Substitutions in a minibinder against an alpha/beta hydrolase

The target was an alpha/beta hydrolase from an Acidobacteriota bacterium: MPASPEDVQRAVAPGFGDAVAVDGKVPIFVTGDSNGDRSQDLMVVVRPVGTRLPDINDELANWIIQNSRLAYVPPRSKSVIIFPPTPKPQKVQAGEPLLAVIHGFGAAGWRNPIARQAYLLRQAAGRSLQVAEPSEKLRQDFGRFPSPRQVIAENLGGTRGVLYWTGAAYAWHVAQ

The starting minibinder had 68 residues: MISIREEIEEVLENPEDKRLIVRLIKRLMQYTTDPDARQELNDLLNSGRYDDELYRSLIRILEEYFLD

Folding the sequences together gives this model.
Amino acid sequence: MPASPEDVQRAVAPGFGDAVAVDGKVPIFVTGDSNGDRSQDLMVVVRPVGTRLPDINDELANWIIQNSRLAYVPPRSKSVIIFPPTPKPQKVQAGEPLLAVIHGFGAAGWRNPIARQAYLLRQAAGRSLQVAEPSEKLRQDFGRFPSPRQVIAENLGGTRGVLYWTGAAYAWHVAQ
Amino acid sequence: MISIREEIEEVLENPEDKRLIVRLIKRLMQYTTDPDARQELNDLLNSGRYDDELYRSLIRILEEYFLD
Repeated sequence: MPASPEDVQRAVAPGFGDAVAVDGKVPIFVTGDSNGDRSQDLMVVVRPVGTRLPDINDELANWIIQNSRLAYVPPRSKSVIIFPPTPKPQKVQAGEPLLAVIHGFGAAGWRNPIARQAYLLRQAAGRSLQVAEPSEKLRQDFGRFPSPRQVIAENLGGTRGVLYWTGAAYAWHVAQ
Repeated sequence: MISIREEIEEVLENPEDKRLIVRLIKRLMQYTTDPDARQELNDLLNSGRYDDELYRSLIRILEEYFLD
């Protein structure tokens, strides 16, 4: 069930209010169940549409901007809020490549028009992203991290690592 | 930078400030792993509602999932 470039663009444009565009002539993307909810998700390299940068950074926007290198990993929750230090606010810069994530909904996954949990990950856009299953080889290469689900392996700025879903955010875990 | 508790207090004191409400919704979505709470917060974020119902809905979610 491979996605076409047209399929990816159809999901990204409305998912982010036409404020970002797929980066490059050939889209750089992967699909998988990155949040573990059994619905297929989309992870795609995008860039801001130049005139829409204020819309991307609008606090009222329906998407969440994160930097996975600064991710707070929540403790295992009992439904009581633990009050950790507030993470540094994130703003997208002009021309900045981003990893866009759309969490899918239902059988149609990320193609579902109501798939609206959407993230823009700063400093997470690379050219070699691959979905990887938890395996002995993955643990050998990257050590232990708190996700038994599909992860996104990458090489970001010469550093090998994985992006994984914490249950609330994407976190970057560096290879050993 | 302020704590989530301080953000909750600001929202309670400023029920018509839509920016504070949306900021808190997004902050809560980044800290809770309860899928039911996350679904309700996400539905509220995507509802496009910027009226009195936005505040009341957030308060209900806080009471149900985040306050003892």

All structures and binding effects described here came from computation, not from measurement.

1. When the binder underwent K26->H, its complex with the target was predicted to form far less readily. K26, in helix 2, had hydrogen-bonded to the backbone of target E59, A61 and W63 and rested against I64. The candidate could not be placed reliably on the target, perhaps because histidine lacks lysine's reach and compact charged tip. The starting design remained the parent sequence, the best so far.

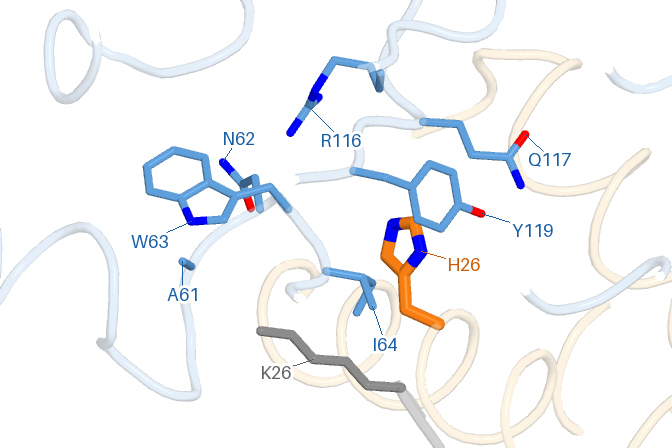
K26->H is shown near target A61, W63 and I64, with the old side chain gray, the new one orange and target residues blue. Throughout, dashed lines are the polar contacts of just the one model drawn; some don't hold up in repeat predictions, and the text doesn't count them.

2. K26->R likely made the binder far looser than the parent sequence, and was discarded. Again no dependable bound structure emerged. Arginine preserved the positive charge, so the shape of the group offered to the target backbone probably mattered as well.

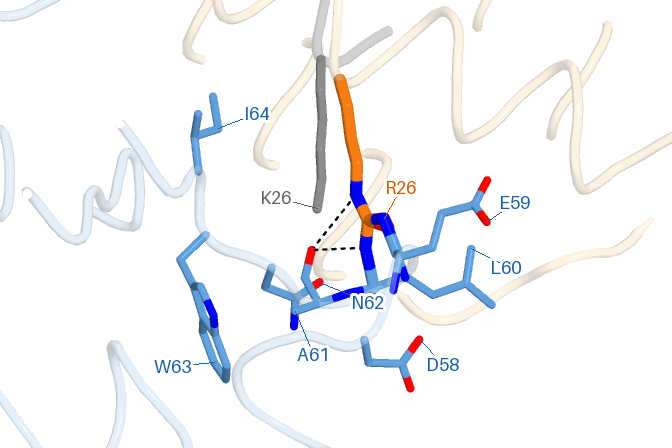
K26->R is shown with target E59, A61, W63 and I64.

3. In silico, F66->Y left affinity for the target about the same. Neither ring at this helix 4 position made a lasting target contact, so the added hydroxyl had no evident partner there. The parent sequence stood.

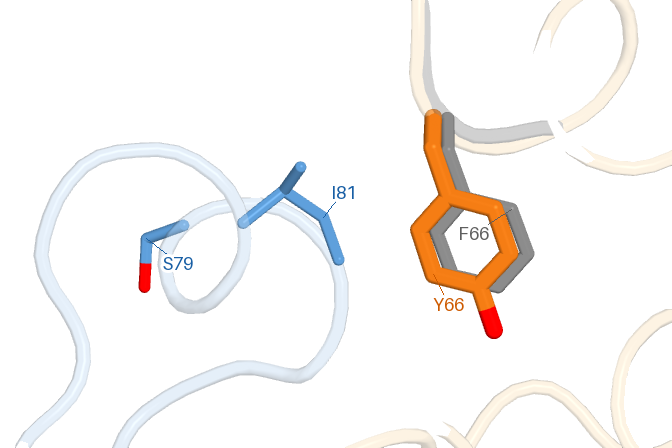
F66->Y is shown with target S79 and I81.

4. Predicted engagement of the target by the K26->L/R38->E/N42->M candidate waned sharply, and it was dropped. In the parent's helix 3, R38 had hydrogen-bonded to target Y119 and the G167 backbone and lain against W165, while binder N42 touched target Q117. The candidate had no trustworthy binding geometry. A leucine side chain cannot donate lysine's hydrogen bonds, but the other substitutions may also have hurt.

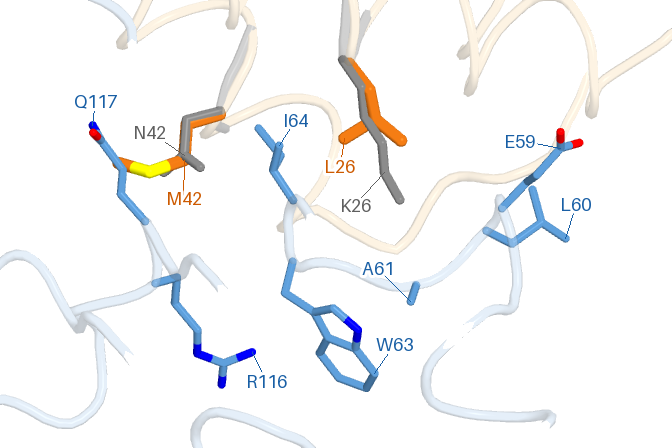
K26->L and N42->M are shown with the candidate laid onto the parent's pose, near target E59, W63 and Q117.

5. The computed affinity conferred by L28->A roughly equalled that of the parent sequence, which was retained. Neither side chain at this helix 2 position touched the target consistently. Elsewhere, binder T33 met target P74, and binder R38 and Q39 reached target Q117, while R38 lost its hydrogen bond to target Y119.

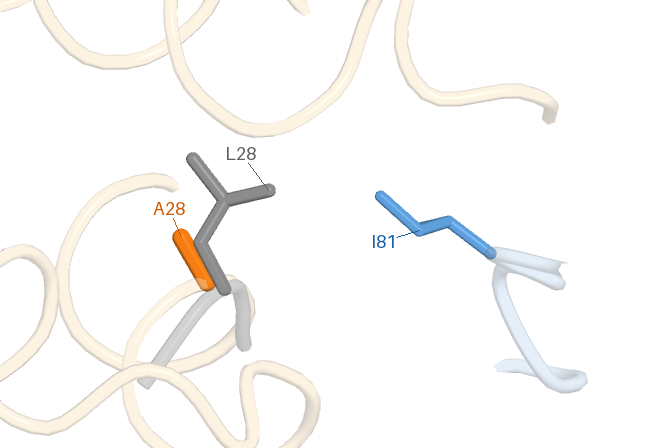
L28->A is shown with target I81.

6. With R27->N built into the binder, the target was predicted to find it a tighter partner. In helix 2, R27 had leaned on target T86, whereas N27 lay against P87. Binder M1 left T86, but binder I4 settled against it and formed a main-chain hydrogen bond with target P84. The shorter side chain may have made room for the binder's N-terminus along this proline-rich loop. The candidate became the parent sequence.

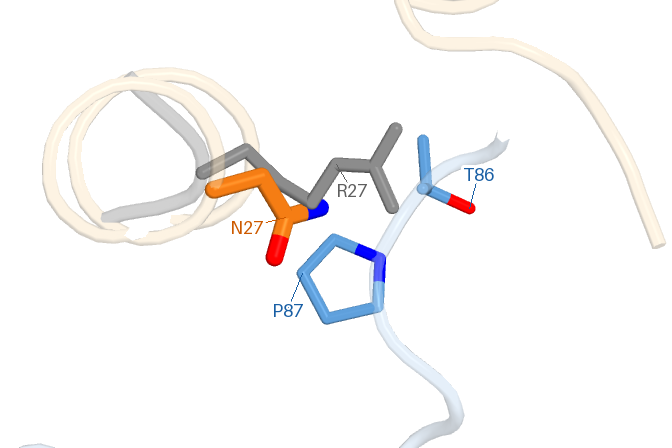
R27->N is shown with target T86 and P87.

7. When the binder underwent Q39->D, the complex was expected to form more readily, and the substitution was carried forward. It added a negative charge to helix 3, but neither residue held a steady contact with the target, so the contacts did not explain the gain.

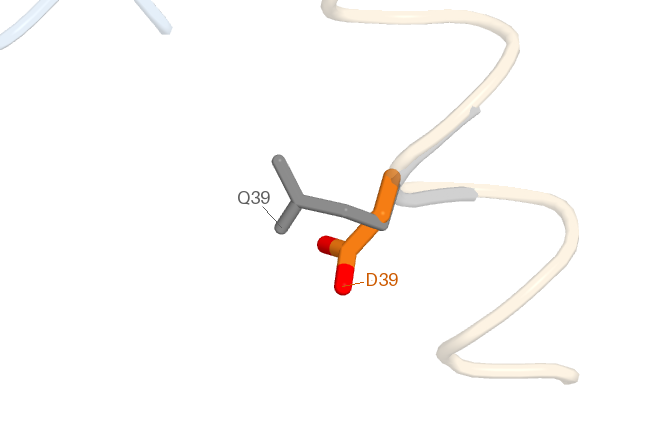
Q39->D is shown, with no target residue close enough to be drawn.

8. R23->N/T32->Y/N42->D likely made the binder looser than the parent sequence, and was not kept. N23 gave up the helix 2 salt bridge to target E59. Binder R19 switched from target D58 to E59, and binder I4 lost its packing against target P84 and T86. These losses apparently outweighed the gains: the binder's loop residue Y32 lay across target P74, T166, G167 and A168, and binder D42 and D43 formed salt bridges with target R116.

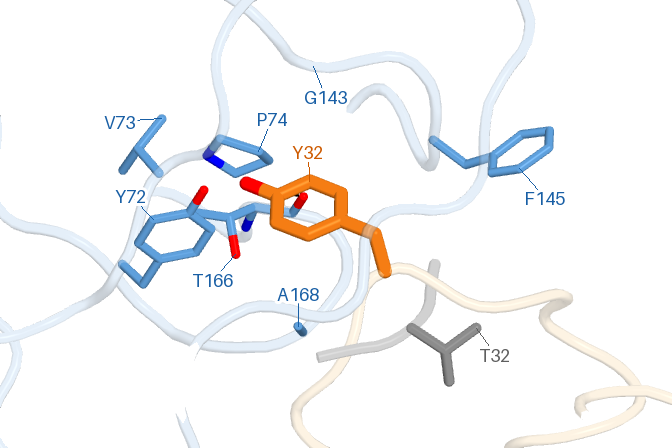
T32->Y is shown with target P74, F145, T166 and A168.

9. In silico, K18->F/R23->E/Y50->K lowered affinity, so the parent sequence stood. Binder position 18 only grazed target L60 before and after, while loop residue K50 lost the tyrosine's hydrogen bond to the L60 backbone. Binder E23 replaced the salt bridge to target E59 with a like charge. Repulsion was a plausible cause, although no candidate changed position 23 alone.

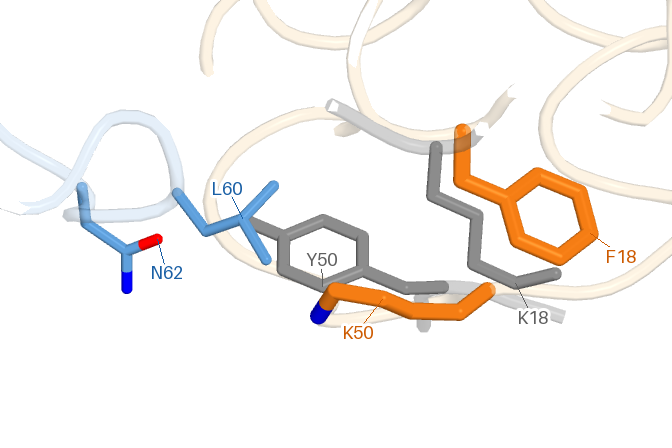
Y50->K and K18->F are shown with target L60 and N62.

10. Modelled engagement of the target by the R38->K candidate fell steeply, and arginine stayed. Lysine still lay against target W165 but lost the hydrogen bonds to Y119 and the G167 backbone, and binder L45 parted from target N62. In this setting, arginine's broad guanidinium group seemed to reach partners that lysine missed.

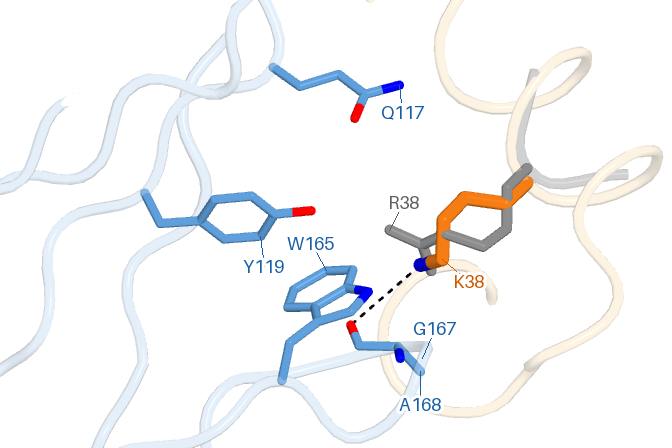
R38->K is shown with target Y119, W165 and G167.

11. The predicted affinity conferred by S3->V/K18->M trailed that of the parent sequence by a wide margin, and both were discarded. Binder M18, like K18, only brushed target L60. In the N-terminal loop, V3 pressed against target T86, which S3 had merely skimmed, but binder I2 lost its backbone hydrogen bonding to T86 and binder I4 left target F83. The branched valine may have disturbed the fit of this segment.

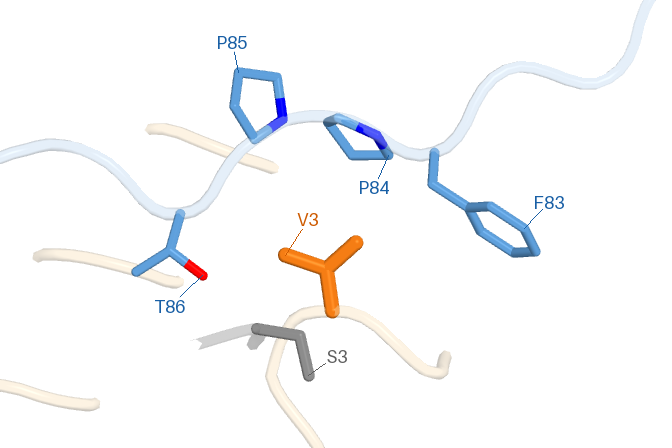
S3->V is shown with target F83, P84, P85 and T86.

12. With I4->Y/Q30->W introduced, the target was expected to find the binder a far looser partner. In helix 1, I4 had nestled against target F83, P84 and T86. In helix 2, Q30 had touched target I64 and P87 and hydrogen-bonded to Q66. Bulky rings may have crowded either site, but no reliable complex was obtained to show this. The parent sequence was kept.

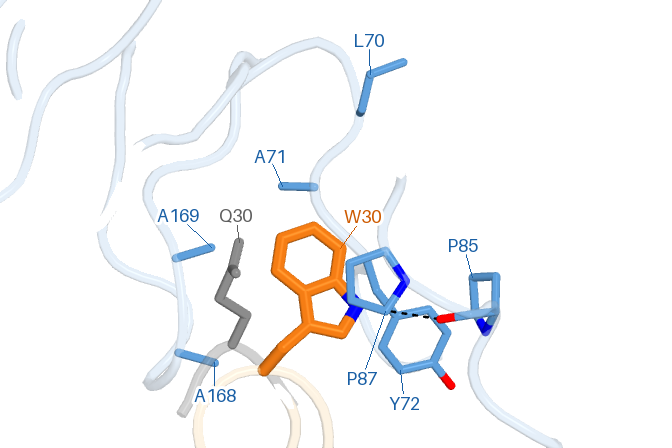
Q30->W is shown with target Y72, P85, P87 and A168.

13. When the binder underwent Y31->I/I59->V, its complex was predicted to form more readily, and it became the parent sequence. At the end of helix 2, Y31 had packed against target P84, whereas I31 also reached Y72 and P87. Binder Y50 lost its packing against target L60. Position 59, in helix 4, made no lasting target contact, so a better nonpolar fit at 31 was a plausible explanation, though the substitutions were never separated.

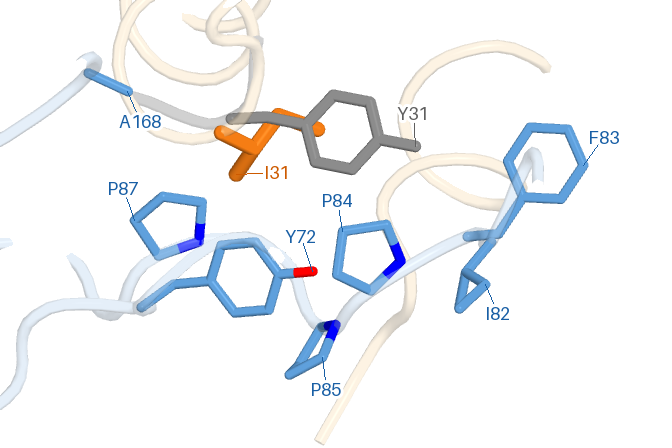
Y31->I is shown with target Y72, F83, P84 and P87.

14. R19->Y/V22->L/K26->R likely made the binder far looser than the parent sequence, and was dropped. Along helix 2, Y19 touched target E59 but forfeited the salt bridge to D58, while L22 stayed against target L60. R26 bonded to the backbone of target E59 and A61 but missed W63 and I64, and binder Q30 lost its bond to target Q66. Together with candidate 2, this suggested that arginine fitted the lysine site poorly.

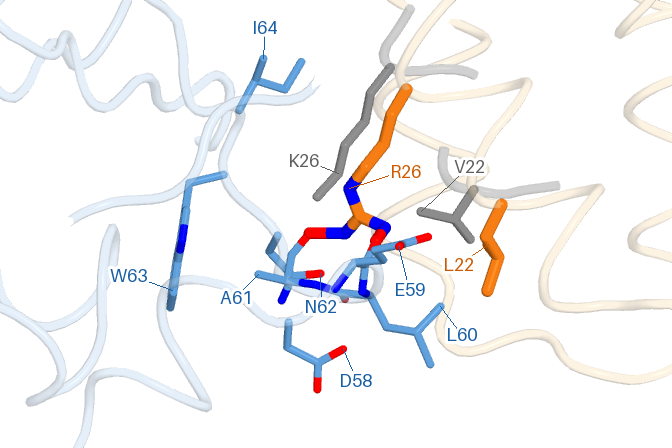
K26->R and V22->L are shown with target E59, L60, A61 and W63.

15. In silico, S3->T/K26->N greatly lowered affinity, and neither substitution was kept. Binder T3 gained a backbone hydrogen bond with target T86, but binder I4 again left target F83. The short, neutral N26 reached the backbone of target E59 without holding A61, W63 or I64. Either substitution could have contributed.

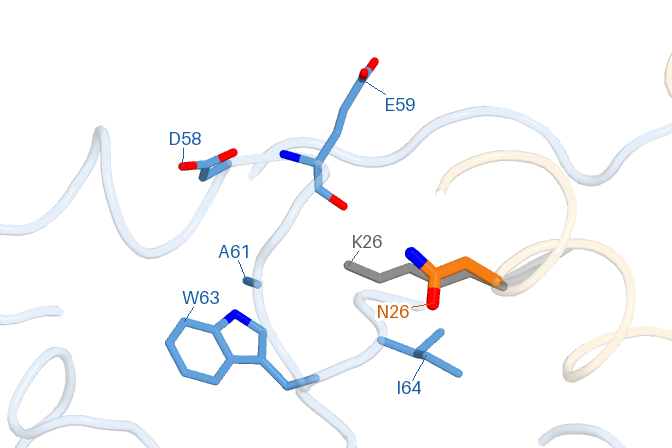
K26->N is shown with target E59, A61, W63 and I64.

16. Predicted engagement of the target by the E7->Q/V22->A/N46->Q candidate intensified, and it became the parent sequence. Q7, in helix 1, kept the hydrogen bond to target T86, and A22 still touched target L60. In helix 3, N46 had bonded to target Q117, whereas the longer Q46 lay against N62 and bonded to its backbone. Binder R38 and D39 picked up target Q117, although binder I2 and I4 lost some main-chain hydrogen bonding. The new helix 3 contacts may have driven the gain, but no substitution was tested alone.

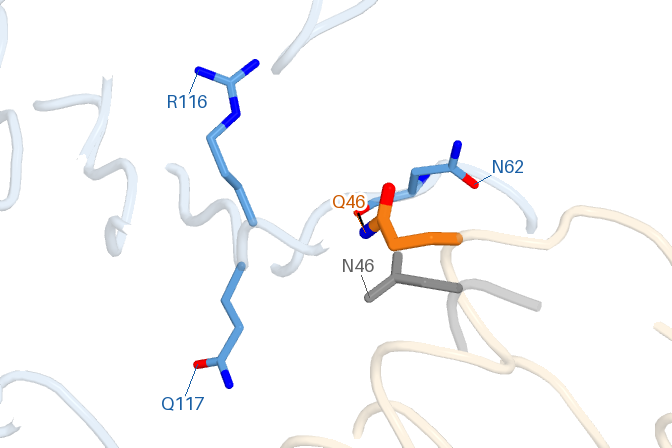
N46->Q is shown with target N62, R116 and Q117.

17. The computed affinity conferred by R19->E about matched that of the parent sequence, which was retained. R19 had formed a salt bridge with target D58 and rested on L60, whereas E19 simply touched target E59. Tolerance of a charge reversal implied that this salt bridge contributed little.

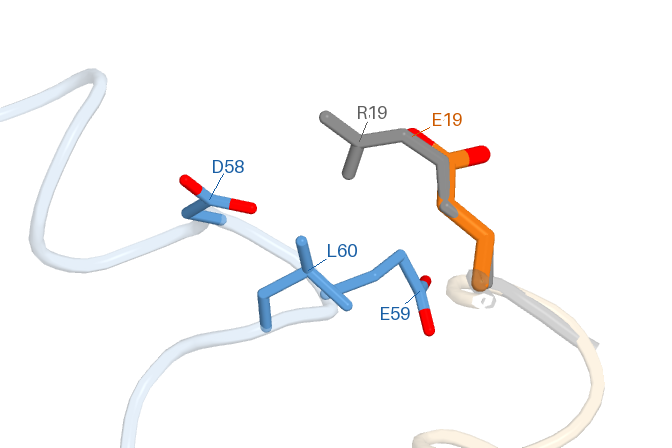
R19->E is shown with target D58, E59 and L60.

18. With R38->K built into this parent sequence, the target was predicted to find it an essentially unchanged partner, and arginine stayed. Both residues lay against target Q117 and W165 and bonded to the G167 backbone. In contrast to candidate 10, lysine preserved the G167 bond and there was no Y119 bond to lose, which probably explained the different outcome.

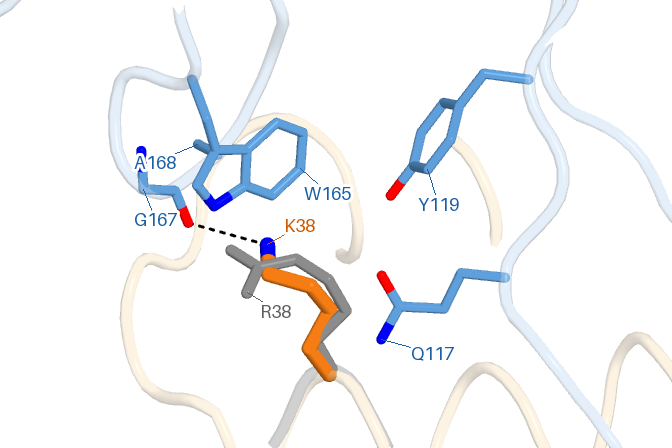
R38->K is shown with target Q117, W165 and G167.

The best design carried E7->Q/V22->A/R27->N/Y31->I/Q39->D/N46->Q/I59->V, had a confidently modelled interface and was predicted to bind far better than the start. Its sequence was: MISIREQIEEVLENPEDKRLIARLIKNLMQITTDPDARDELNDLLQSGRYDDELYRSLVRILEEYFLD

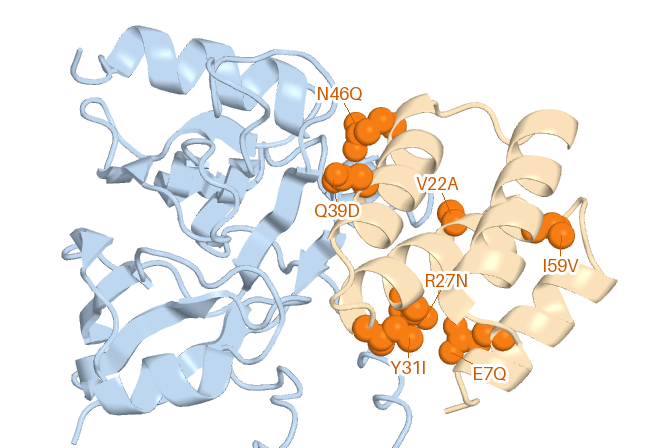
The whole final complex is shown with the target pale blue, the binder pale orange and the side chains that differ from the start as orange spheres.

Against this target, the predictions favored lysine at binder position 26 above all, bonded to the backbone of target E59, A61 and W63. Every candidate that replaced it fared far worse. They also favored a long, positive side chain at 38 that met target W165 and the G167 backbone, with arginine the more dependable choice. Along the target loop from F83 to P87, the preferred binder had a short polar N27, aliphatic I4 and I31, and a Q30 that also bonded to target Q66. R23 opposite target E59 and Q46 against target N62 were favored too, although, as with 4, 30 and 31, the evidence came from combined substitutions. D39 helped for no clear structural reason.

The predictions argued against removing the positive charge at binder position 23, placing large aromatics at 4 and 30 together, or loosening the N-terminal segment's hold on the target. Positions 19, 28 and 66 tolerated the single substitutions tried.